The target is the small ribosomal subunit protein bS6 from Clostridia.

Target sequence: MRNYEVVFVIRPDLEAEATTAVVEKFTQLITDQGGQVTRVDQWGKKRMAYEVRKYREGYYVLVEFKGTPAVAQELERVLKISDDVIRYLITRLEEEAS

Starting nanobody, numbered sequentially along the chain: QVQLQESGGGLVQPGGSLRLSCAASGFTGPVIRDSWVRQAPGEGREWVSFIHSIFDVTYYADSVKGRFTIARDNVKNTLYLLMDSLKSDDTAVYYCAKYELLSPGTARKYWGQGTQVTVSS

Predicted starting complex, target first:
Amino acid sequence: MRNYEVVFVIRPDLEAEATTAVVEKFTQLITDQGGQVTRVDQWGKKRMAYEVRKYREGYYVLVEFKGTPAVAQELERVLKISDDVIRYLITRLEEEAS
Amino acid sequence: QVQLQESGGGLVQPGGSLRLSCAASGFTGPVIRDSWVRQAPGEGREWVSFIHSIFDVTYYADSVKGRFTIARDNVKNTLYLLMDSLKSDDTAVYYCAKYELLSPGTARKYWGQGTQVTVSS
């Protein structure tokens, strides 16, 4: 099991209920693949420094999770094909040895 | 060798203010996340505030929003937490934690030894 952080950006033109459903989709995906969600932070709408897919803002979500590399790979695959996610980044987090 | 050293803690009355500092050295790659974490006696660790440099976002926990301010001085290589309107619930050991980018897609977390903040009348 490894520690991961994913930040994903949801299109800003969804209503609040639909935005929540997208967050739940991806946190459930992590759990369904055998990962453990350890933190979810919804940063809310933020203006982007540059246009992404014709959007100038997005709804930012940070999720920290523990999982295998396979969990992270499946998460990336689904994020990449999602119509509701305009940007994402998954980072593996290593702890300082001591 | 990466080193993080917190300072600025102490005993303060409710309503008081403190400024915590985290002096950093030894990083060879970019720091992508700068954060403060606290741990009260008998409790788990709580994220207080962070700056995420890739996304240019600053975060505050709801319990400190409006009272605490995170700031970074890149010239002095020092991270600050400005704490105003302190309450007894803010009593904790405060840790600096930083994430260094090692390679695309991988970062390493470092933390300091902590500084004690005690809010008591």

Every structure and binding outcome here is computed, and none is measured.

The first variant is R33E+T106Y. In CDR1, R33 forms salt bridges with target E5 and E64 but lies near the like-charged R39; in CDR3, T106 rests against target E94. In the prediction, this mutant looks like an improvement, and it becomes the working design. E33 pairs with target R39, though it now faces the two acids, while Y106 lies against target R92 and E94 and hydrogen-bonds to the latter. Either replacement could account for the gain.

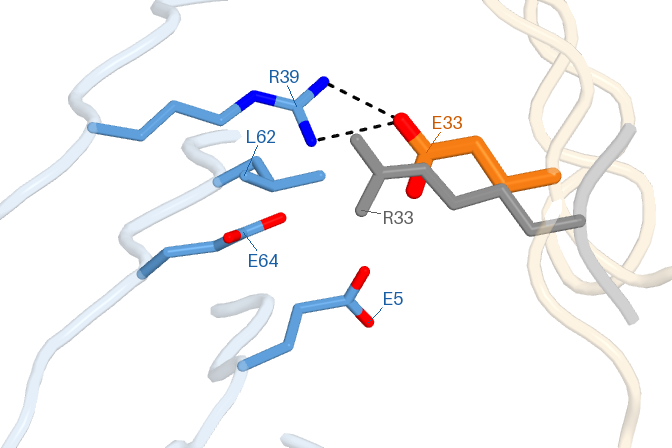
R33E beside target E5, R39, L62 and E64, with the old side chain gray, the new one orange and target residues blue. The close-ups each come from a single predicted structure, whose polar contacts are dashed; the discussion ignores those that don't recur across predictions.

Y99A removes a CDR3 ring that touches target L93 and hydrogen-bonds to R39 and E64. Judged against the working design, it confers improved predicted binding and is kept. A99 makes no steady contact, and binder E33 loses its salt bridge. The contacts do not explain the gain.

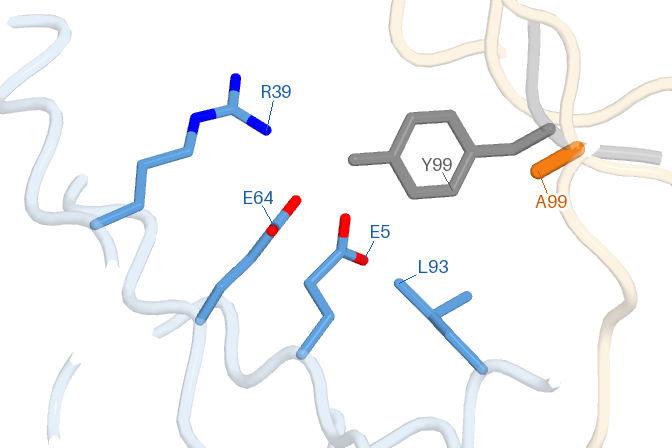
Y99A with target E5, R39, E64 and L93.

K109E reverses a CDR3 charge. The lysine pairs with target E64, touches E95, lies near R39 and makes backbone hydrogen bonds with E94 and E96. Modelled binding drops sharply, so K109 stays. The glutamate keeps the backbone bonds but sits close to target E64 and E95, probably turning attraction into repulsion.

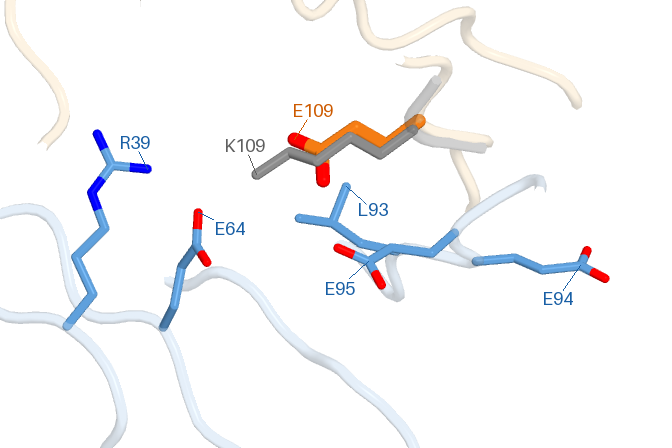
K109E with target R39, E64, E94 and E95.

Y106S+R108Y changes two CDR3 residues: Y106 contacts target R92 and E94, and R108 forms salt bridges with target E94 and E96. The mutant looks like a large step backward in the prediction and is set aside. The binder shifts, with S106 only grazing target L89 and I90, and Y108 lying against target R92 and E94. Losing the salt bridges and losing the ring at 106 may both contribute.

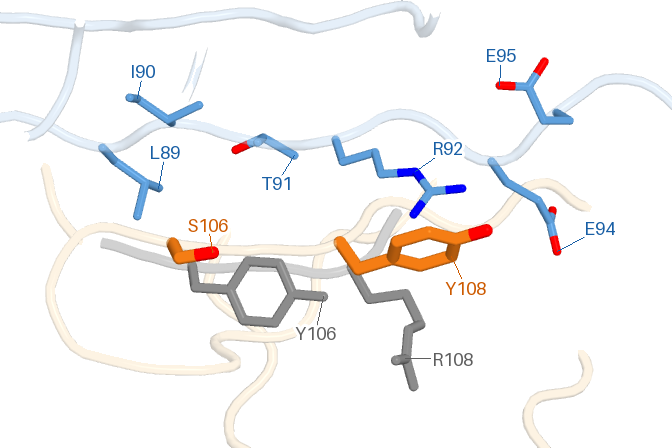
Y106S+R108Y with target L89, I90, R92 and E94, the old binder laid onto the new pose.

G105M adds a side chain to a CDR3 glycine whose backbone hydrogen-bonds to that of target R92. Compared with the working design, it is predicted to diminish binding, and glycine is retained. M105 keeps the bond and adds contact with target L89, so the contacts offer no explanation. Perhaps the loop needs a conformation that glycine adopts more easily.

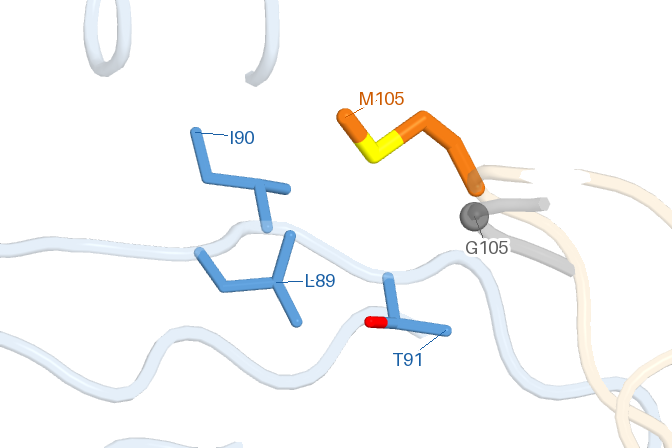
G105M with target L89, I90 and T91.

E33Q+H52D alters two neighbors of target E5. Binder E33 lies near that acid, while H52 in CDR2 hydrogen-bonds to it and touches target W43. Computed binding drops, and neither replacement is kept. In a shifted pose, Q33 makes only glancing contacts, and D52 bonds to target Y60 and R87. Binder I54 and F55 each lose a hydrophobic contact, which may outweigh the new polar ones.

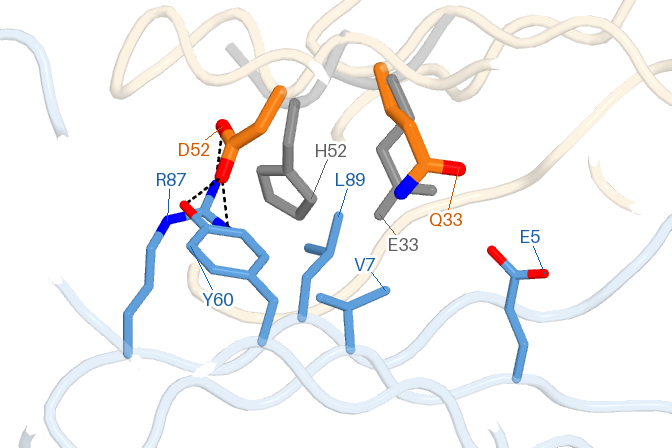
E33Q+H52D with target E5, Y60 and R87, the old binder laid onto the new pose.

F55H replaces a CDR2 ring nestled against target V7, Y60, R87 and L89. The prediction makes this a major setback, and F55 stays. No reliable pose emerges. Histidine is smaller and more polar, and probably suits this largely hydrophobic patch poorly.

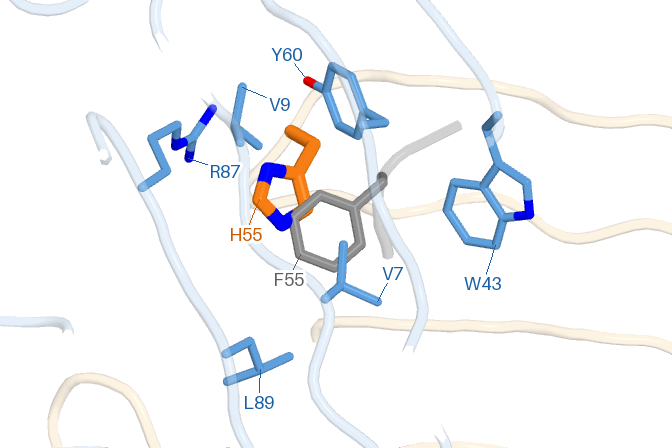
F55H with target V7, Y60, R87 and L89.

F50L trims a CDR2 residue that touches target R39, W43 and L62. Judged against the working design, it is expected to improve binding and is carried forward. L50 retains only the contact with target W43. A smaller side chain may let its neighbors settle better, although the contacts alone do not establish this.

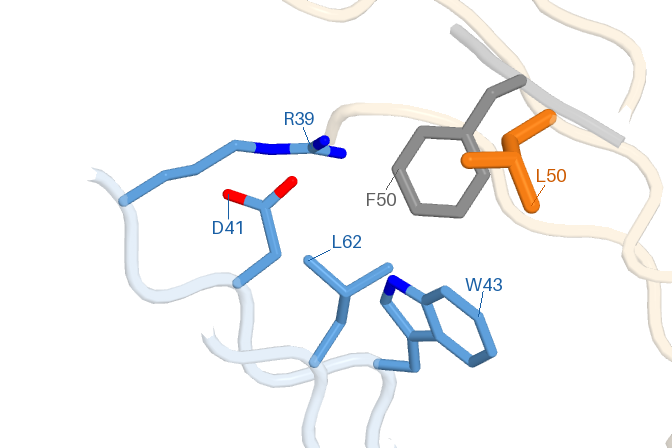
F50L with target R39, D41, W43 and L62.

F55E puts an acid in place of the ring that now touches target V9 as well as V7, Y60, R87 and L89. Predicted binding falls steeply, and the variant is dropped. The binder cannot be placed with confidence, plausibly because burying a charge among nonpolar groups is costly.

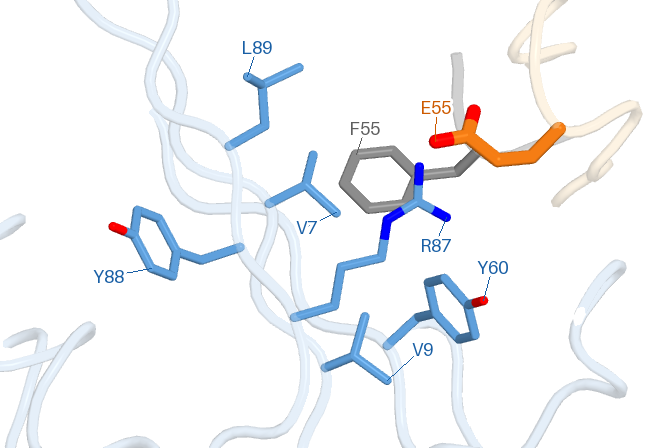
F55E laid onto the earlier design's pose, with target V7, V9, Y60, R87 and L89.

F55R offers the same target patch a positive charge instead of the ring. This mutant looks far worse in the prediction, and F55 again stays. With no dependable pose for either charge, the likely problem is the loss of a flat, hydrophobic surface.

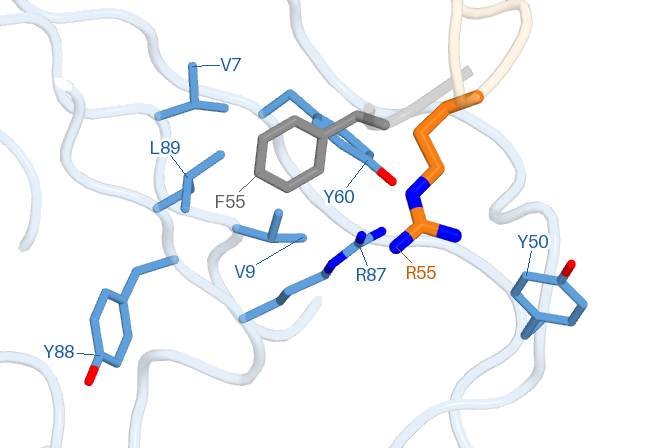
F55R laid onto the earlier design's pose, with target V7, V9, Y60, R87 and L89.

F55R+K109R replaces both that ring and the lysine paired with target E64. Relative to the working design, the pair confers greatly diminished predicted binding and is not adopted. R109 forms salt bridges with target E64 and E95. R55 reaches target V7, Y60 and L89 but sits near the positive R87. Given its result alone, F55R is the likelier cause.

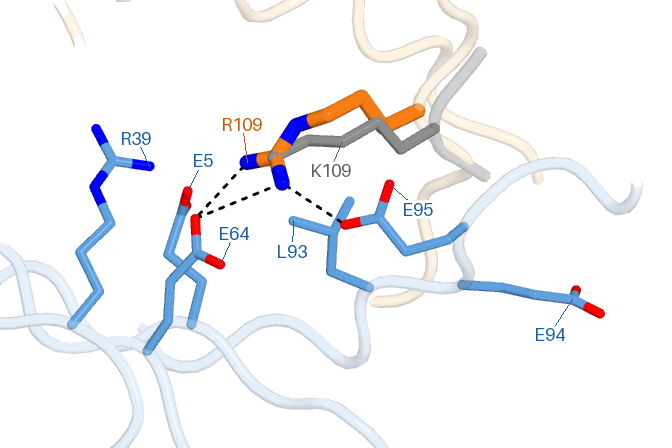
K109R with target R39, E64, L93 and E95.

Y59W enlarges a CDR2 ring that leans on target W43. Modelled binding holds about steady, so Y59 remains. W59 touches target D41 as well as W43, but the extra surface appears to add little.

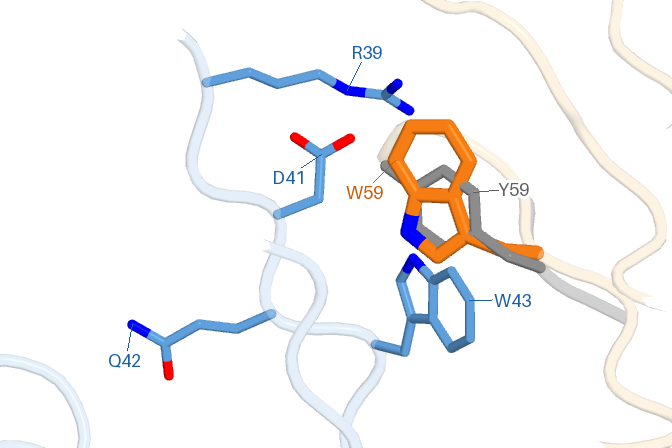
Y59W with target R39, D41, Q42 and W43.

Y59I exchanges the same tyrosine, against target W43, for a branched aliphatic residue. The mutant looks about even in the prediction and is not carried forward. I59 touches target W43 and K46, while binder V57 and T58 lose their contacts with that lysine. An aromatic ring seems dispensable here.

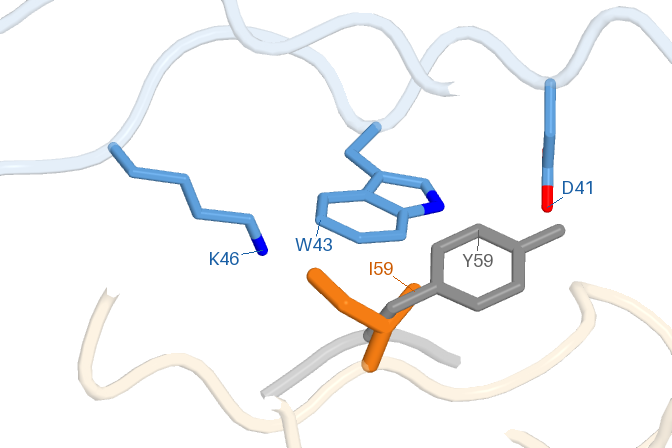
Y59I with target D41, W43 and K46.

A107D introduces an acid where the CDR3 backbone hydrogen-bonds to the backbone of target R92 and E94. Against the working design, it is predicted to weaken binding greatly, and alanine stays. No trustworthy pose results. A larger, charged side chain may be hard to accommodate where the two backbones run so close.

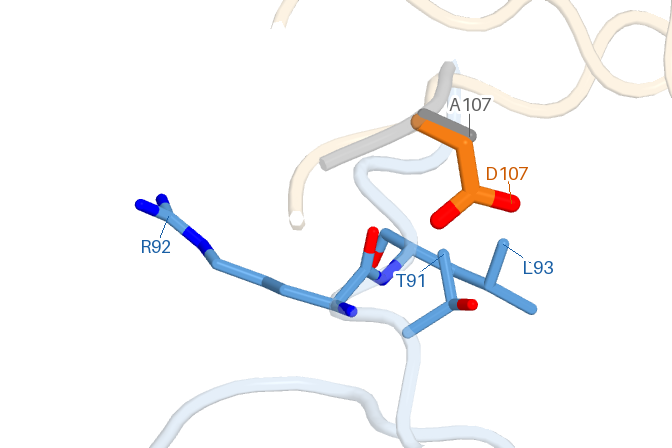
A107D laid onto the earlier design's pose, with target T91, R92 and L93.

F55E+Y59L changes two CDR2 rings, one on the patch around target V7 and L89, the other on target W43. Computed binding drops sharply, and both rings are retained. The binder moves: E55 forms a salt bridge with target R87, and L59 touches target W43, K46 and Y60. The ion pair apparently cannot replace the lost hydrophobic packing, consistent with F55E alone.

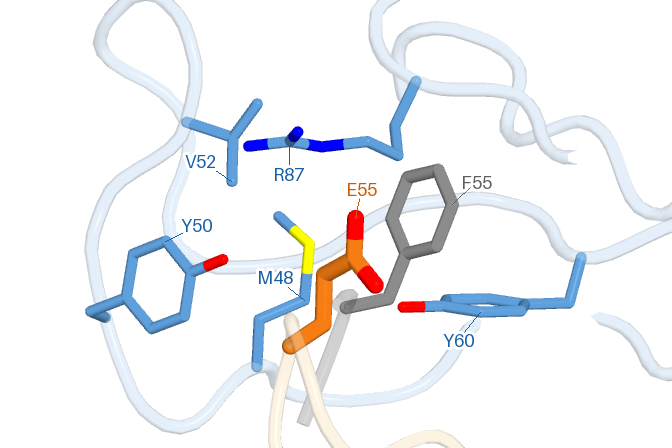
F55E with target Y50, Y60 and R87, the old binder laid onto the new pose.

R108H shortens the CDR3 residue that pairs with target E94 and E96. In the prediction this is a large step backward, so R108 stays. H108 hydrogen-bonds to target R92 and E94, and the pose slides, with the backbone of binder G105 switching from target R92 to I90. Both variants lacking R108 shift, suggesting that its reach and charge help hold the loop in register.

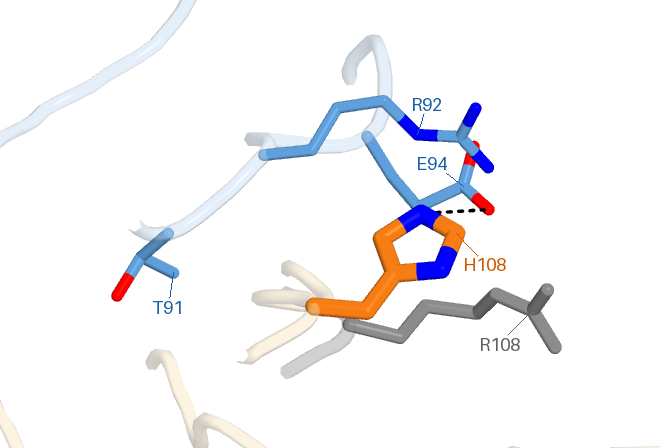
R108H with target T91, R92 and E94, the old binder laid onto the new pose.

K109R, on its own, preserves the charge of the lysine that pairs with target E64 and touches E95. Judged against the working design, it confers improved predicted binding and is kept. R109 retains the backbone bonds, pairs with both target acids and lies against L93. Its broad guanidinium group probably bridges the acids better, even though binder Y106 and R108 lose bonds to target E94.

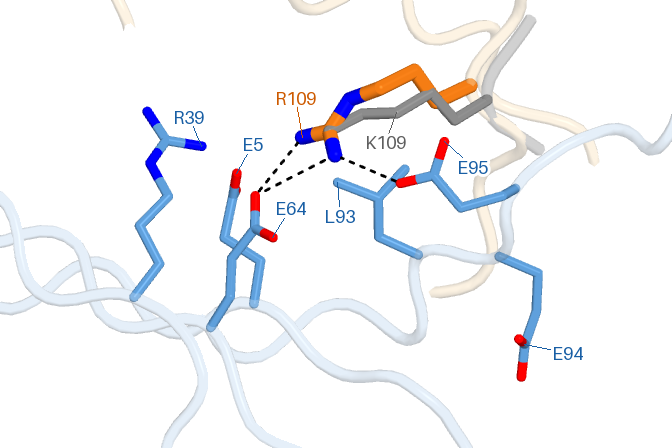
K109R with target E64, L93, E94 and E95.

V57Y+Y59D alters two CDR2 residues on target W43, of which V57 also touches target K46 and Y60. Modelled binding falls steeply, and the pair is set aside. Y57 still meets target W43 and K46, but D59 leaves W43 and lies near the acidic D41. Binder L50 also loses its hold on target W43. Repulsion and disturbed packing are both plausible causes, and this variant cannot separate them.

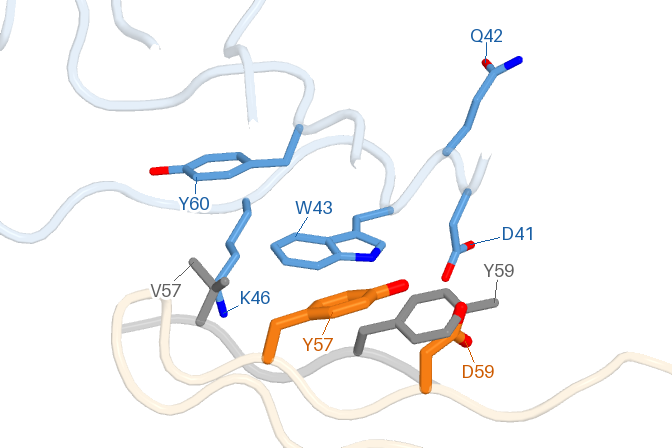
V57Y+Y59D with target D41, W43, K46 and Y60.

I54T puts a smaller, polar residue where CDR2 meets target L89. The mutant looks essentially unchanged in predicted binding, and I54 stays. T54 only brushes target R87 and L89, suggesting that close packing here contributes little.

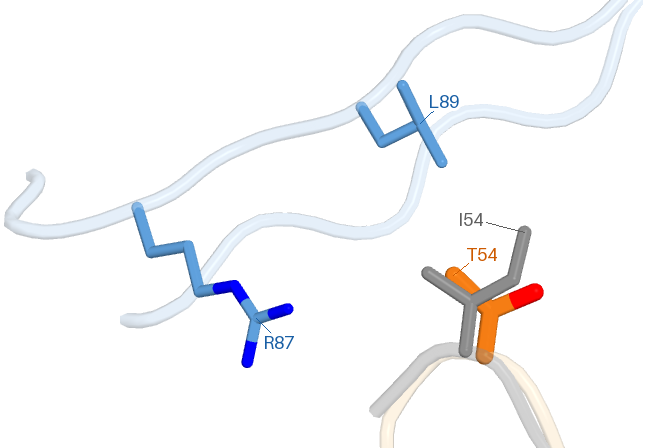
I54T with target R87 and L89.

The best design overall carries R33E+F50L+Y99A+T106Y+K109R. It is predicted to bind far better than the start, with a confidently modelled interface.

Final sequence: QVQLQESGGGLVQPGGSLRLSCAASGFTGPVIEDSWVRQAPGEGREWVSLIHSIFDVTYYADSVKGRFTIARDNVKNTLYLLMDSLKSDDTAVYYCAKAELLSPGYARRYWGQGTQVTVSS

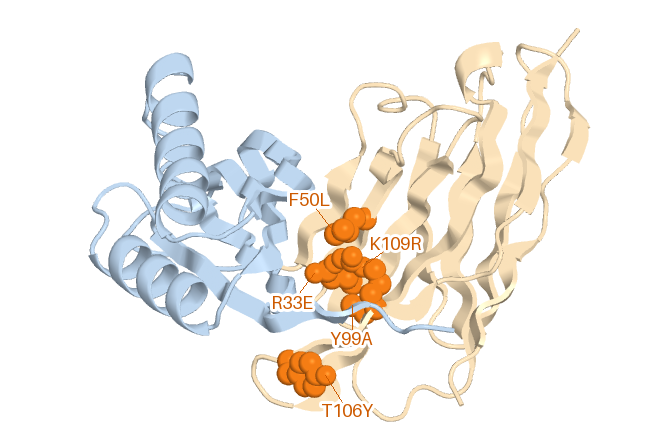
The final complex, with the target pale blue, the binder pale orange and side chains that differ from the start as orange spheres.

The predictions favor a binder that holds two regions of this target. One is the largely hydrophobic surface formed by target V7, V9, Y60, R87 and L89, which calls for phenylalanine at binder position 55. Beside it, binder L50, H52, V57 and Y59 cover target W43, and H52 also bonds to target E5. Position 59 accepts tryptophan or isoleucine, and position 54 tolerates threonine.

The other is the stretch from target R92 to E96, which pairs with the backbone of binder residues 105, 107 and 109. Here the predictions favor small residues at 105 and 107, and arginines at 108 and 109 to meet target E96, E64 and E95. They also prefer alanine to tyrosine at binder position 99, while E33 and Y106 are supported only as a pair. They disfavor polar or charged residues at 55, acids at 107 or 109, and giving up R108. New contacts are no guarantee of better predicted binding, especially when they come with a shift in pose.